# Mutating a helical minibinder against archaeal ACR

The target was ACR, an archaeal protein, used as a 117-residue sequence that may represent a single domain.

Target sequence: MIRNKTSKKVLARNLKHCHSAWAKGLGCMFTFSMKHALIFHFKKQAYADLHMFFVFHPIDVLWLDGKKRVVDLEKKLLPFTYRSARCKSKFVLEFEPGTIQKTRTKLGDLIYFANNA

Starting minibinder: MEHLSRESLRVIDEAVDEFFARMQEARNGGPDGKPVFDEAFEALKERLPPSDFDLLMELAEEAAR

The predicted pose of the binder on its target:
Amino acid sequence: MIRNKTSKKVLARNLKHCHSAWAKGLGCMFTFSMKHALIFHFKKQAYADLHMFFVFHPIDVLWLDGKKRVVDLEKKLLPFTYRSARCKSKFVLEFEPGTIQKTRTKLGDLIYFANNA
Amino acid sequence: MEHLSRESLRVIDEAVDEFFARMQEARNGGPDGKPVFDEAFEALKERLPPSDFDLLMELAEEAAR
């Protein structure tokens, strides 16, 4: 489960942790809907660009720092686009479109998720 | 995807393999990933028959509604 502790809303009930470079490269490729939220883990804070190459649905995205605070966000990132990171992050979370709006998630919000669960 | 020719599916497989290889290099401290993505997208557009490329873009556009 992924929760926004600041807004007190559930962002997603099901999640998949992605640690490897392969899993990060694949992402949502060749999918037509989100079945699970995705969490990409980085060993060090980095500029985590996203690609939507062969992704056939939009997604909502959160970039988090090491304290799990939202440092950047994107609503409805579109198929076949590229989104450059604006700041360093330690986690990137991907959700079905509309998640950010319905949870009222904003920059600086604190996010909770279990590590590697 | 059910209307894509066998040759177009082969073009897609090759483009995806090349993209993965180059994108992994970028993530491992290689060059910036945006040019890799842009080149992959243009290569797809150039190598596919226009009707098949348009089909992919229509699928993506429908999904974005």

The site on ACR was largely aromatic. Loops supplied Met29, Phe30, His51, Phe53, Phe54, Phe56, Phe80 and Tyr82, beside a helical stretch from Ala21 to Leu26. The 65-residue binder met this surface with three helices. All structures and outcomes here were computed, and none was tested experimentally. Each round mutated the working design, the best so far, and was judged against it.

## Round 1: Phe20Tyr/Leu59Ile

The predicted effect was neutral, and neither mutation was kept. In helix 1, Tyr20 still lay against the target's Trp22 and Gly25 but lost Leu26 and Met29. In helix 3, Ile59 met the target's Phe56 as leucine had. Binder Ile12 gained target Phe30, possibly offsetting the losses.

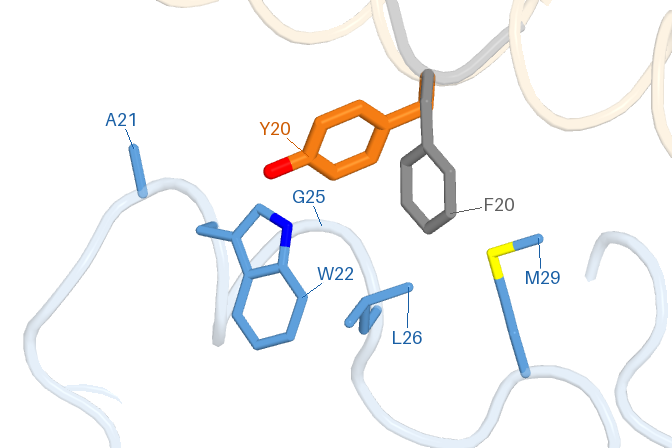
Phe20Tyr near target Trp22, Gly25, Leu26 and Met29, with the old side chain gray, the new one orange and target residues blue. Throughout, dashed lines are the polar contacts of just the one model drawn; the description keeps to bonds found in a majority of the models.

## Round 2: Val16Arg

This mutation had a strongly negative predicted effect. Val16, in helix 1, had rested against the target's Phe30 and Phe54, whereas the arginine variant could not be placed reliably. A long, charged side chain probably suited this greasy patch poorly.

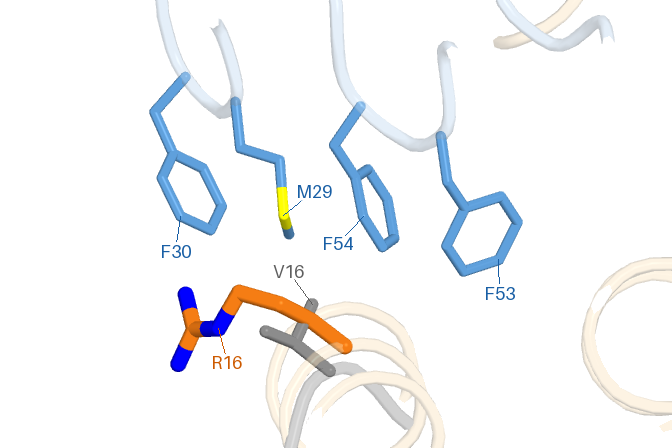
Val16Arg with target Met29, Phe30, Phe53 and Phe54.

## Round 3: Arg27Asp/Gly33Trp

The prediction was sharply negative, with no dependable binding arrangement. Arg27 in helix 1 had only grazed the target's Lys24, Gly25 and His51, and Gly33 in helix 2 had grazed its Tyr82. Either an acid near target Asp49 or a bulky ring replacing glycine could have been responsible.

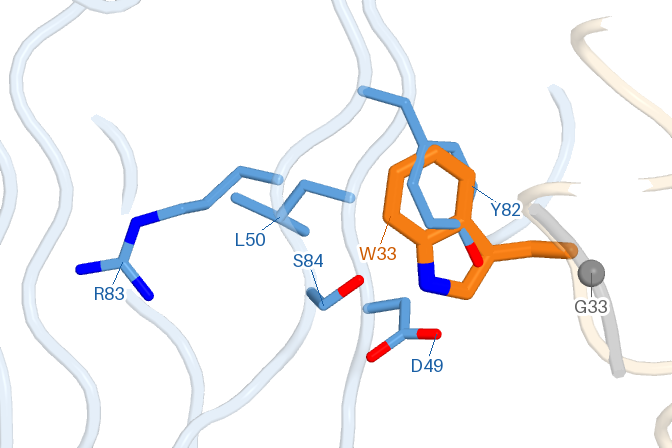
Gly33Trp laid onto the earlier design's pose, near target Asp49 and Tyr82.

## Round 4: Phe19His/Phe37Trp

Together these gave a large negative predicted effect. Phe19 in helix 1 and Phe37 in helix 2 had shared the target's His51 and Phe53, with Phe37 also reaching Phe80, Thr81 and Tyr82. The variant's position was uncertain. Making one ring polar and the other larger may have disrupted a close fit.

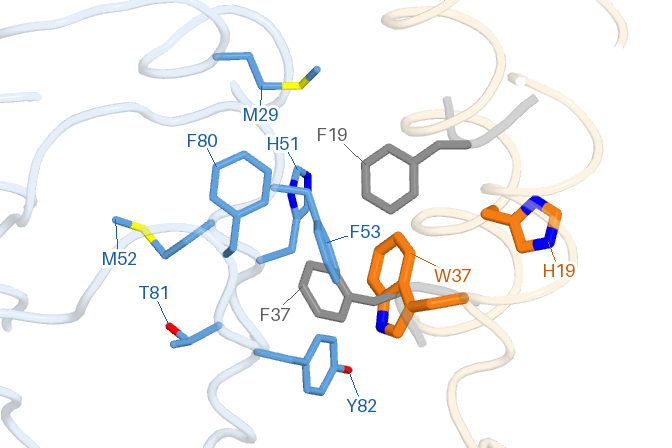
Phe37Trp and Phe19His amid target His51, Phe53, Phe80 and Tyr82.

## Round 5: Ala40His/Leu56Trp

The predicted effect was heavily negative. Ala40 in helix 2 had touched the target's Phe53, and Leu56 in helix 3 its Phe54 and Phe56. Both replacements were larger, so crowding plausibly explained why no trustworthy complex emerged.

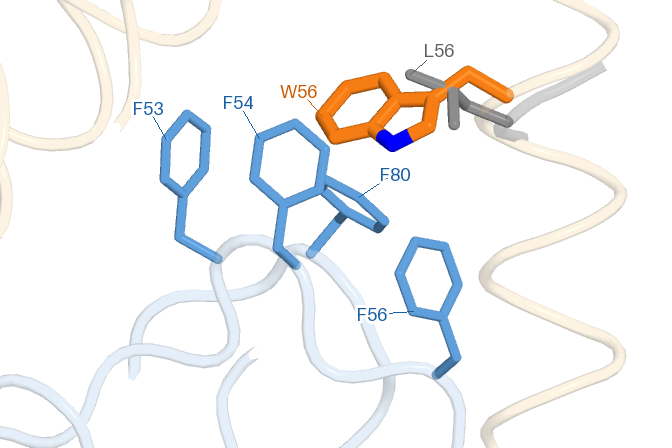
Leu56Trp laid onto the earlier design's pose, with target Phe53, Phe54, Phe56 and Phe80.

## Round 6: Phe20Leu/Arg27Tyr

This pair had a strongly positive predicted effect and entered the working design. Leu20 retained the target's Leu26 and Met29 while releasing Trp22 and Gly25. Where arginine had made glancing contact, Tyr27 settled against target Ala21, Lys24 and Gly25 and hydrogen-bonded to the Asp49 backbone. Binder Phe19 also gained target Met29, while Ala60 lost target Pro79. A ring with a polar tip seemed well matched to this spot, although the two mutations were not separated.

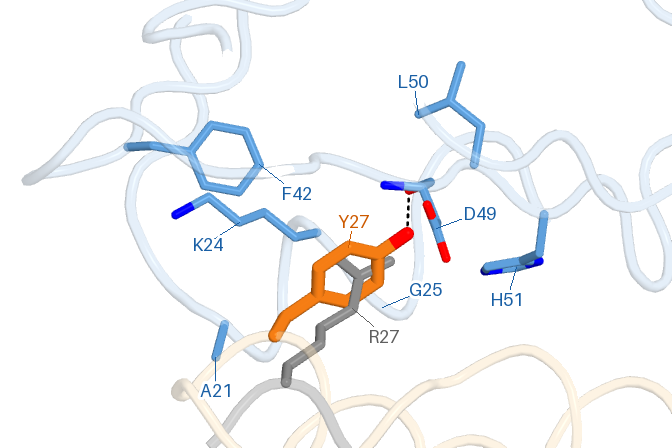
Arg27Tyr with target Ala21, Lys24, Gly25 and Asp49.

## Round 7: Phe37Leu/Phe41Tyr

The predicted outcome was strongly negative. Leu37 kept the target's Phe53 and Tyr82 but no longer reached Phe80 or Thr81. Nearby in helix 2, Tyr41 kept target Phe80, added a hydrogen bond to its backbone and gained Phe53. In helix 3, Met57 lost target Phe80 and Ala64 lost its backbone bond to target Lys76. The new hydrogen bond apparently could not repay these losses.

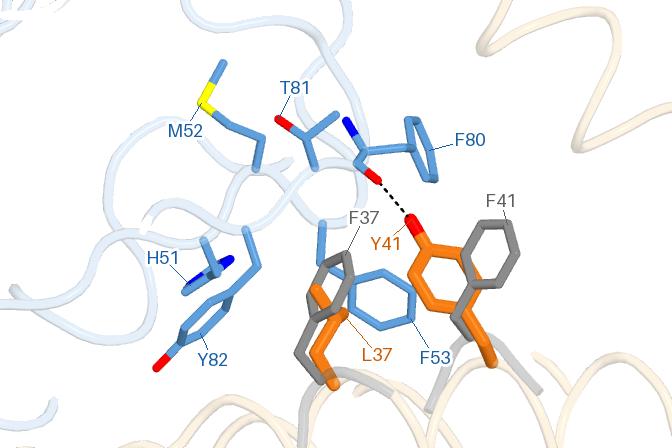
Phe37Leu and Phe41Tyr beside target Phe53, Phe80, Thr81 and Tyr82.

## Round 8: Tyr27Phe/Leu56Phe

A large negative effect was predicted, and the binder's placement became unreliable. Phe27 lacked the hydroxyl available for bonding to the target's Asp49 backbone, while binder position 56, beside target Phe54, again received a bulky ring. Either change could have done the damage.

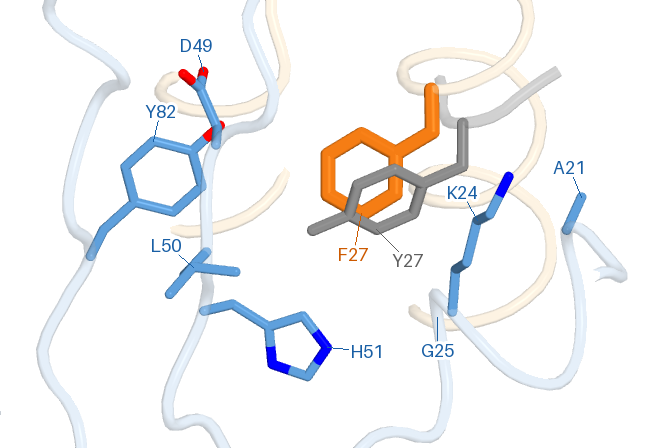
Tyr27Phe near target Ala21, Lys24, Gly25 and Asp49.

## Round 9: Ile12Leu/Leu20Val

Though conservative, these mutations were strongly negative in prediction. Leu12 in helix 1 met the target's Phe54 just as isoleucine had. The shorter Val20 held target Met29 but lost Leu26, and binder Tyr27 slipped off target Ala21. Lost reach at position 20 was a plausible cause, without clearing Leu12.

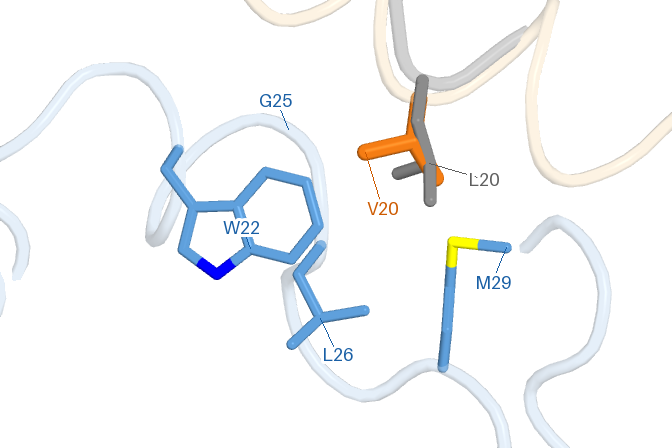
Leu20Val with target Trp22, Gly25, Leu26 and Met29.

## Round 10: Lys34Arg

The predicted effect was positive, and Arg34 was carried forward. In helix 2, both lysine and arginine lay against the target's Tyr82 and made a backbone hydrogen bond with it. Arginine's flat guanidinium group can sit well against an aromatic ring, but the unchanged contacts did not explain the gain.

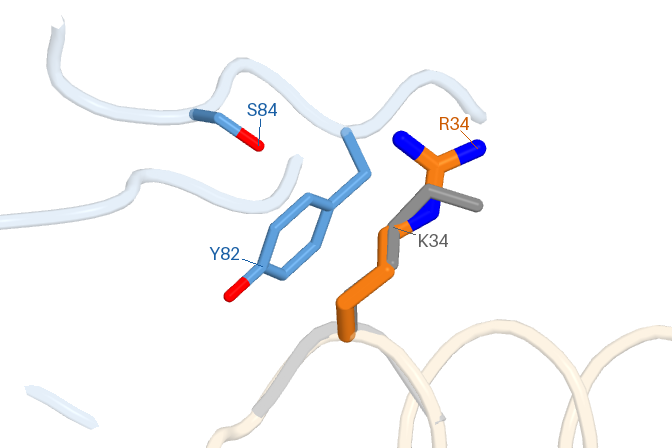
Lys34Arg beside target Tyr82 and Ser84.

## Round 11: Gly30Arg

This single change produced a strongly negative predicted effect. Neither residue at this binder loop position touched the target consistently. However, binder Gln24 and Asn28 lost target Trp22 and Ala21, respectively, while Phe37 gained target His51. Glycine may have allowed a turn that positioned the end of helix 1.

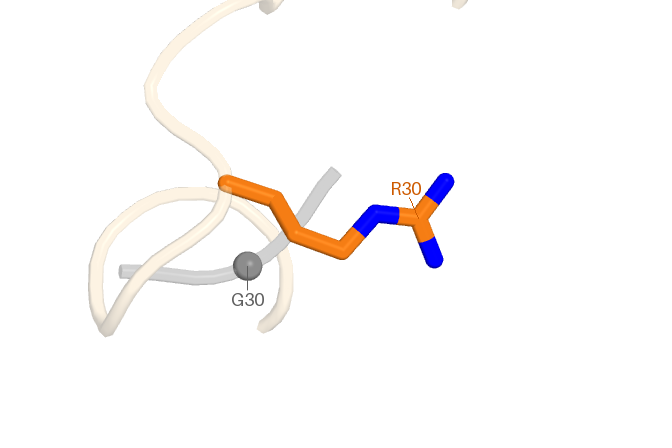
Gly30Arg, with the old binder laid onto the new pose and no target residue close enough to draw.

## Round 12: Gly30Arg/Leu56Val

The pair's predicted effect was negative. Arg30 only skimmed the target's Tyr47, and Val56 kept target Phe56 and Phe80 while losing Phe54. Helix 1 gained some contacts but lost others with target Ala21, Trp22 and Leu26. The setback was smaller than with Gly30Arg alone, suggesting that valine softened it.

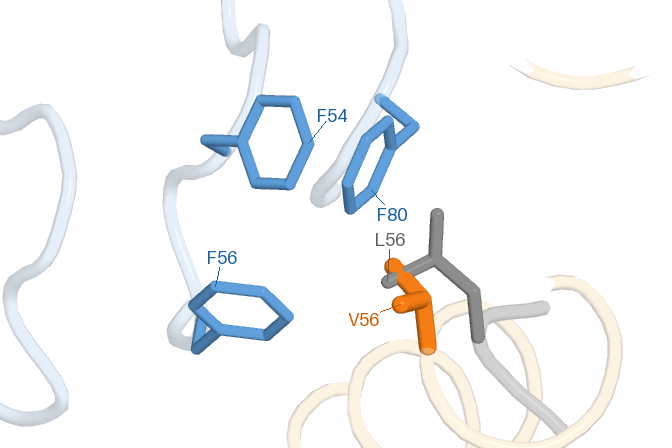
Leu56Val with target Phe54, Phe56 and Phe80.

## Round 13: Gly33Phe

The prediction came out strongly negative. Phe33 made fuller contact with the target's Tyr82 than glycine had, and binder Asp32 no longer sat near the like-charged target Asp49. But binder Tyr27 lost its hydrogen bond and Asn28 left target Ala21. The added ring seemed to displace more useful interactions.

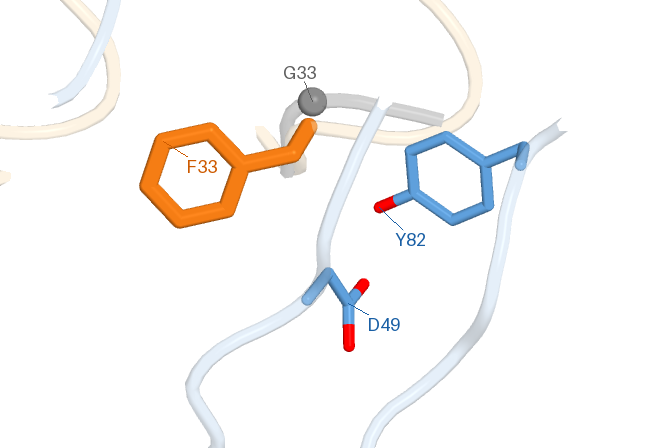
Gly33Phe near target Asp49 and Tyr82.

## Round 14: Asn28Ser/Leu59Phe

The predicted effect was negligible, so the working design stood. Ser28, late in helix 1, only brushed the target's Ala21, where asparagine had sat snugly. Phe59 kept target Phe56 and added target Phe32. The loss and gain may have cancelled, or both may have mattered little.

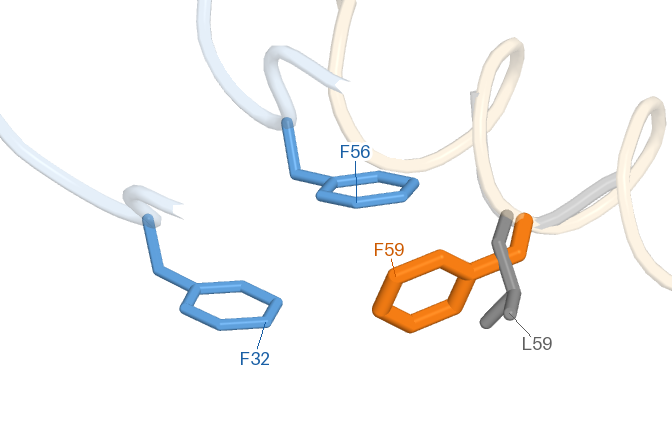
Leu59Phe with target Phe32 and Phe56.

## Round 15: Ile12Val/Gly33Tyr

These mutations carried a large negative predicted effect. Val12 preserved the contact with target Phe54, and Tyr33 leaned on target Tyr82, forming a backbone hydrogen bond. Despite gains elsewhere, binder Leu20, Gln24 and Tyr27 lost target Met29, Trp22 and Gly25, respectively. As in round 13, a ring at position 33 appeared to shift helix 1.

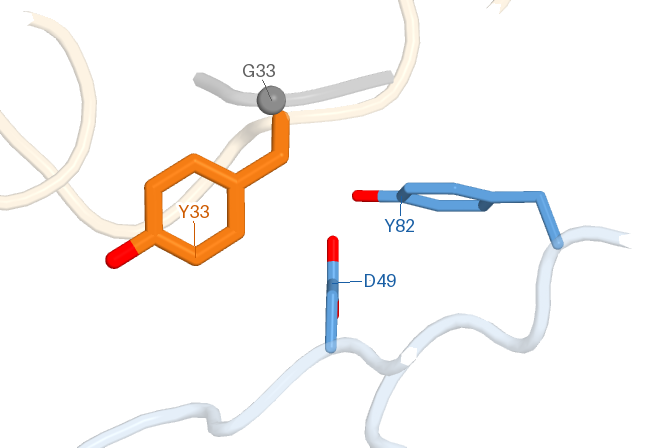
Gly33Tyr beside target Asp49 and Tyr82.

## Round 16: Phe19Leu/Phe37His

Here the predicted effect was steeply negative, and no credible docking was found. Phe19 had covered the target's Met29, His51 and Phe53, and Phe37 its Phe53, Phe80, Thr81 and Tyr82. A smaller aliphatic side chain and a polar ring probably could not replace that broad hydrophobic surface.

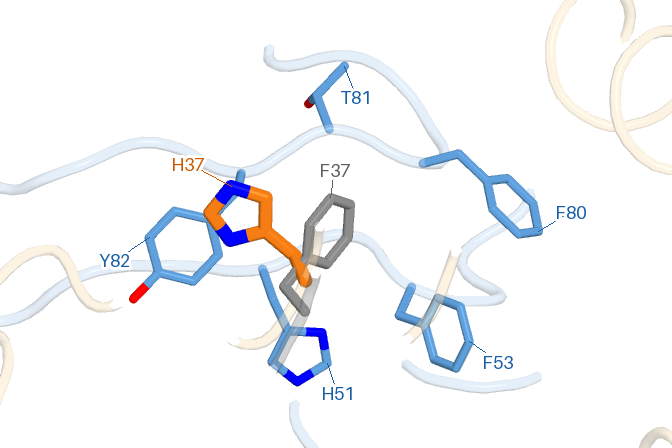
Phe37His laid onto the earlier design's pose, with target Phe53, Phe80, Thr81 and Tyr82.

## Round 17: Leu56Val/Ala63Gly

A positive effect was predicted, and both mutations joined the working design. Val56 again kept the target's Phe56 and Phe80 and released Phe54. Near the end of helix 3, Ala63 had pressed against target Phe56, whereas Gly63 lightly touched Phe56, His57 and Pro58. Binder Leu44 lost target Phe53. These sparser contacts did not explain the gain, though smaller residues may have let the helix seat more comfortably.

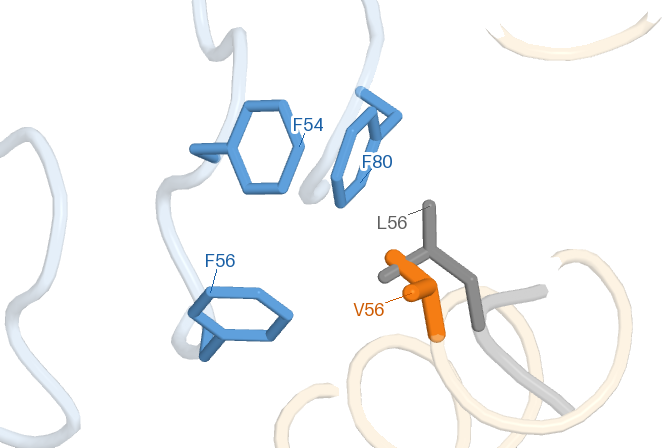
Leu56Val near target Phe54, Phe56 and Phe80.

## Round 18: Val16Ala/Gly30Arg

This combination was negative in its predicted effect. Ala16 retained the target's Phe30 and Phe54 but lost Met29, and Arg30 found no stable partner. Binder Ile12, Ala15 and Leu20 gained contacts, yet Tyr27 lost target Gly25 and its hydrogen bond, and Asn28 lost target Ala21. Every variant carrying Arg30 had loosened this end of helix 1.

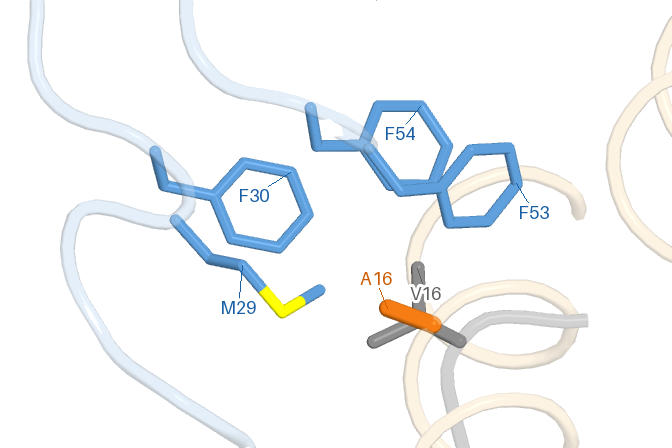
Val16Ala with target Met29, Phe30, Phe53 and Phe54.

## Round 19: Ile12Leu/Phe19Ile

The predicted effect was strongly negative. Leu12 still met the target's Phe54, while Ile19 kept His51 and Phe53 but fell short of Met29. Despite some new contacts, binder Gln24, Tyr27 and Asn28 lost target Trp22, Gly25 and Ala21, respectively. Removing the ring may have tilted helix 1, but Leu12 was also present in the round 9 setback and could have contributed.

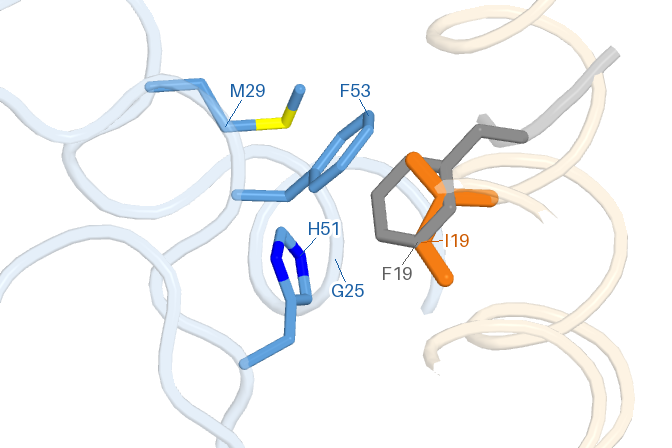
Phe19Ile with target Gly25, Met29, His51 and Phe53.

## The final design

The best design came from round 17 and carried Phe20Leu/Arg27Tyr/Lys34Arg/Leu56Val/Ala63Gly. It was predicted to be far better than the start, with a confidently modelled interface.

Final sequence: MEHLSRESLRVIDEAVDEFLARMQEAYNGGPDGRPVFDEAFEALKERLPPSDFDLVMELAEEGAR

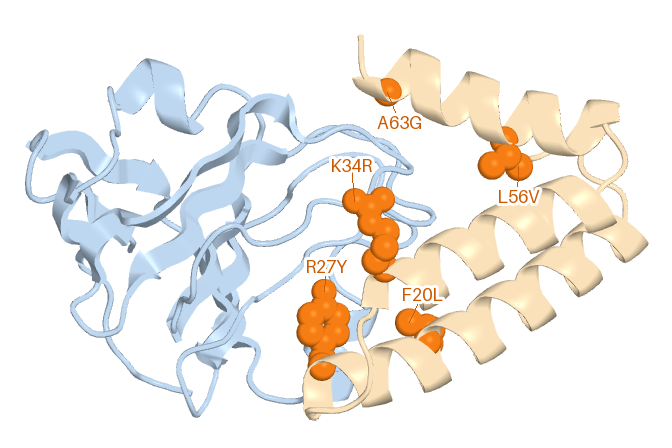
The final complex, with the target pale blue, the binder pale orange and side chains that differ from the start as orange spheres.

## What ACR wanted from a binder

The predictions favored a hydrophobic face centered on binder Phe19 and Phe37, covering the target's Met29, His51, Phe53, Phe80 and Tyr82. Every variant replacing either ring fared much worse, though always with a second mutation present. Around them, the favored residues were aliphatic: Ile12 and Val16 against target Phe54, and Leu20 reaching target Leu26 and Met29. Binder Phe41 and Met57 added cover over target Phe80.

At the edges, the predictions favored Tyr27, lying along the target's helix and bonding to its Asp49 backbone, and Arg34 beside target Tyr82. In helix 3 they favored the compact pair Val56 and Gly63 near target Phe56, while position 59 appeared to tolerate several hydrophobic side chains.

They disfavored arginine at binder positions 16 and 30, aromatic rings in place of Gly33 and, on paired evidence only, large rings at position 56. Extra contacts or hydrogen bonds brought no predicted benefit when helix 1 lost part of its hold on the target's Ala21 to Leu26 stretch.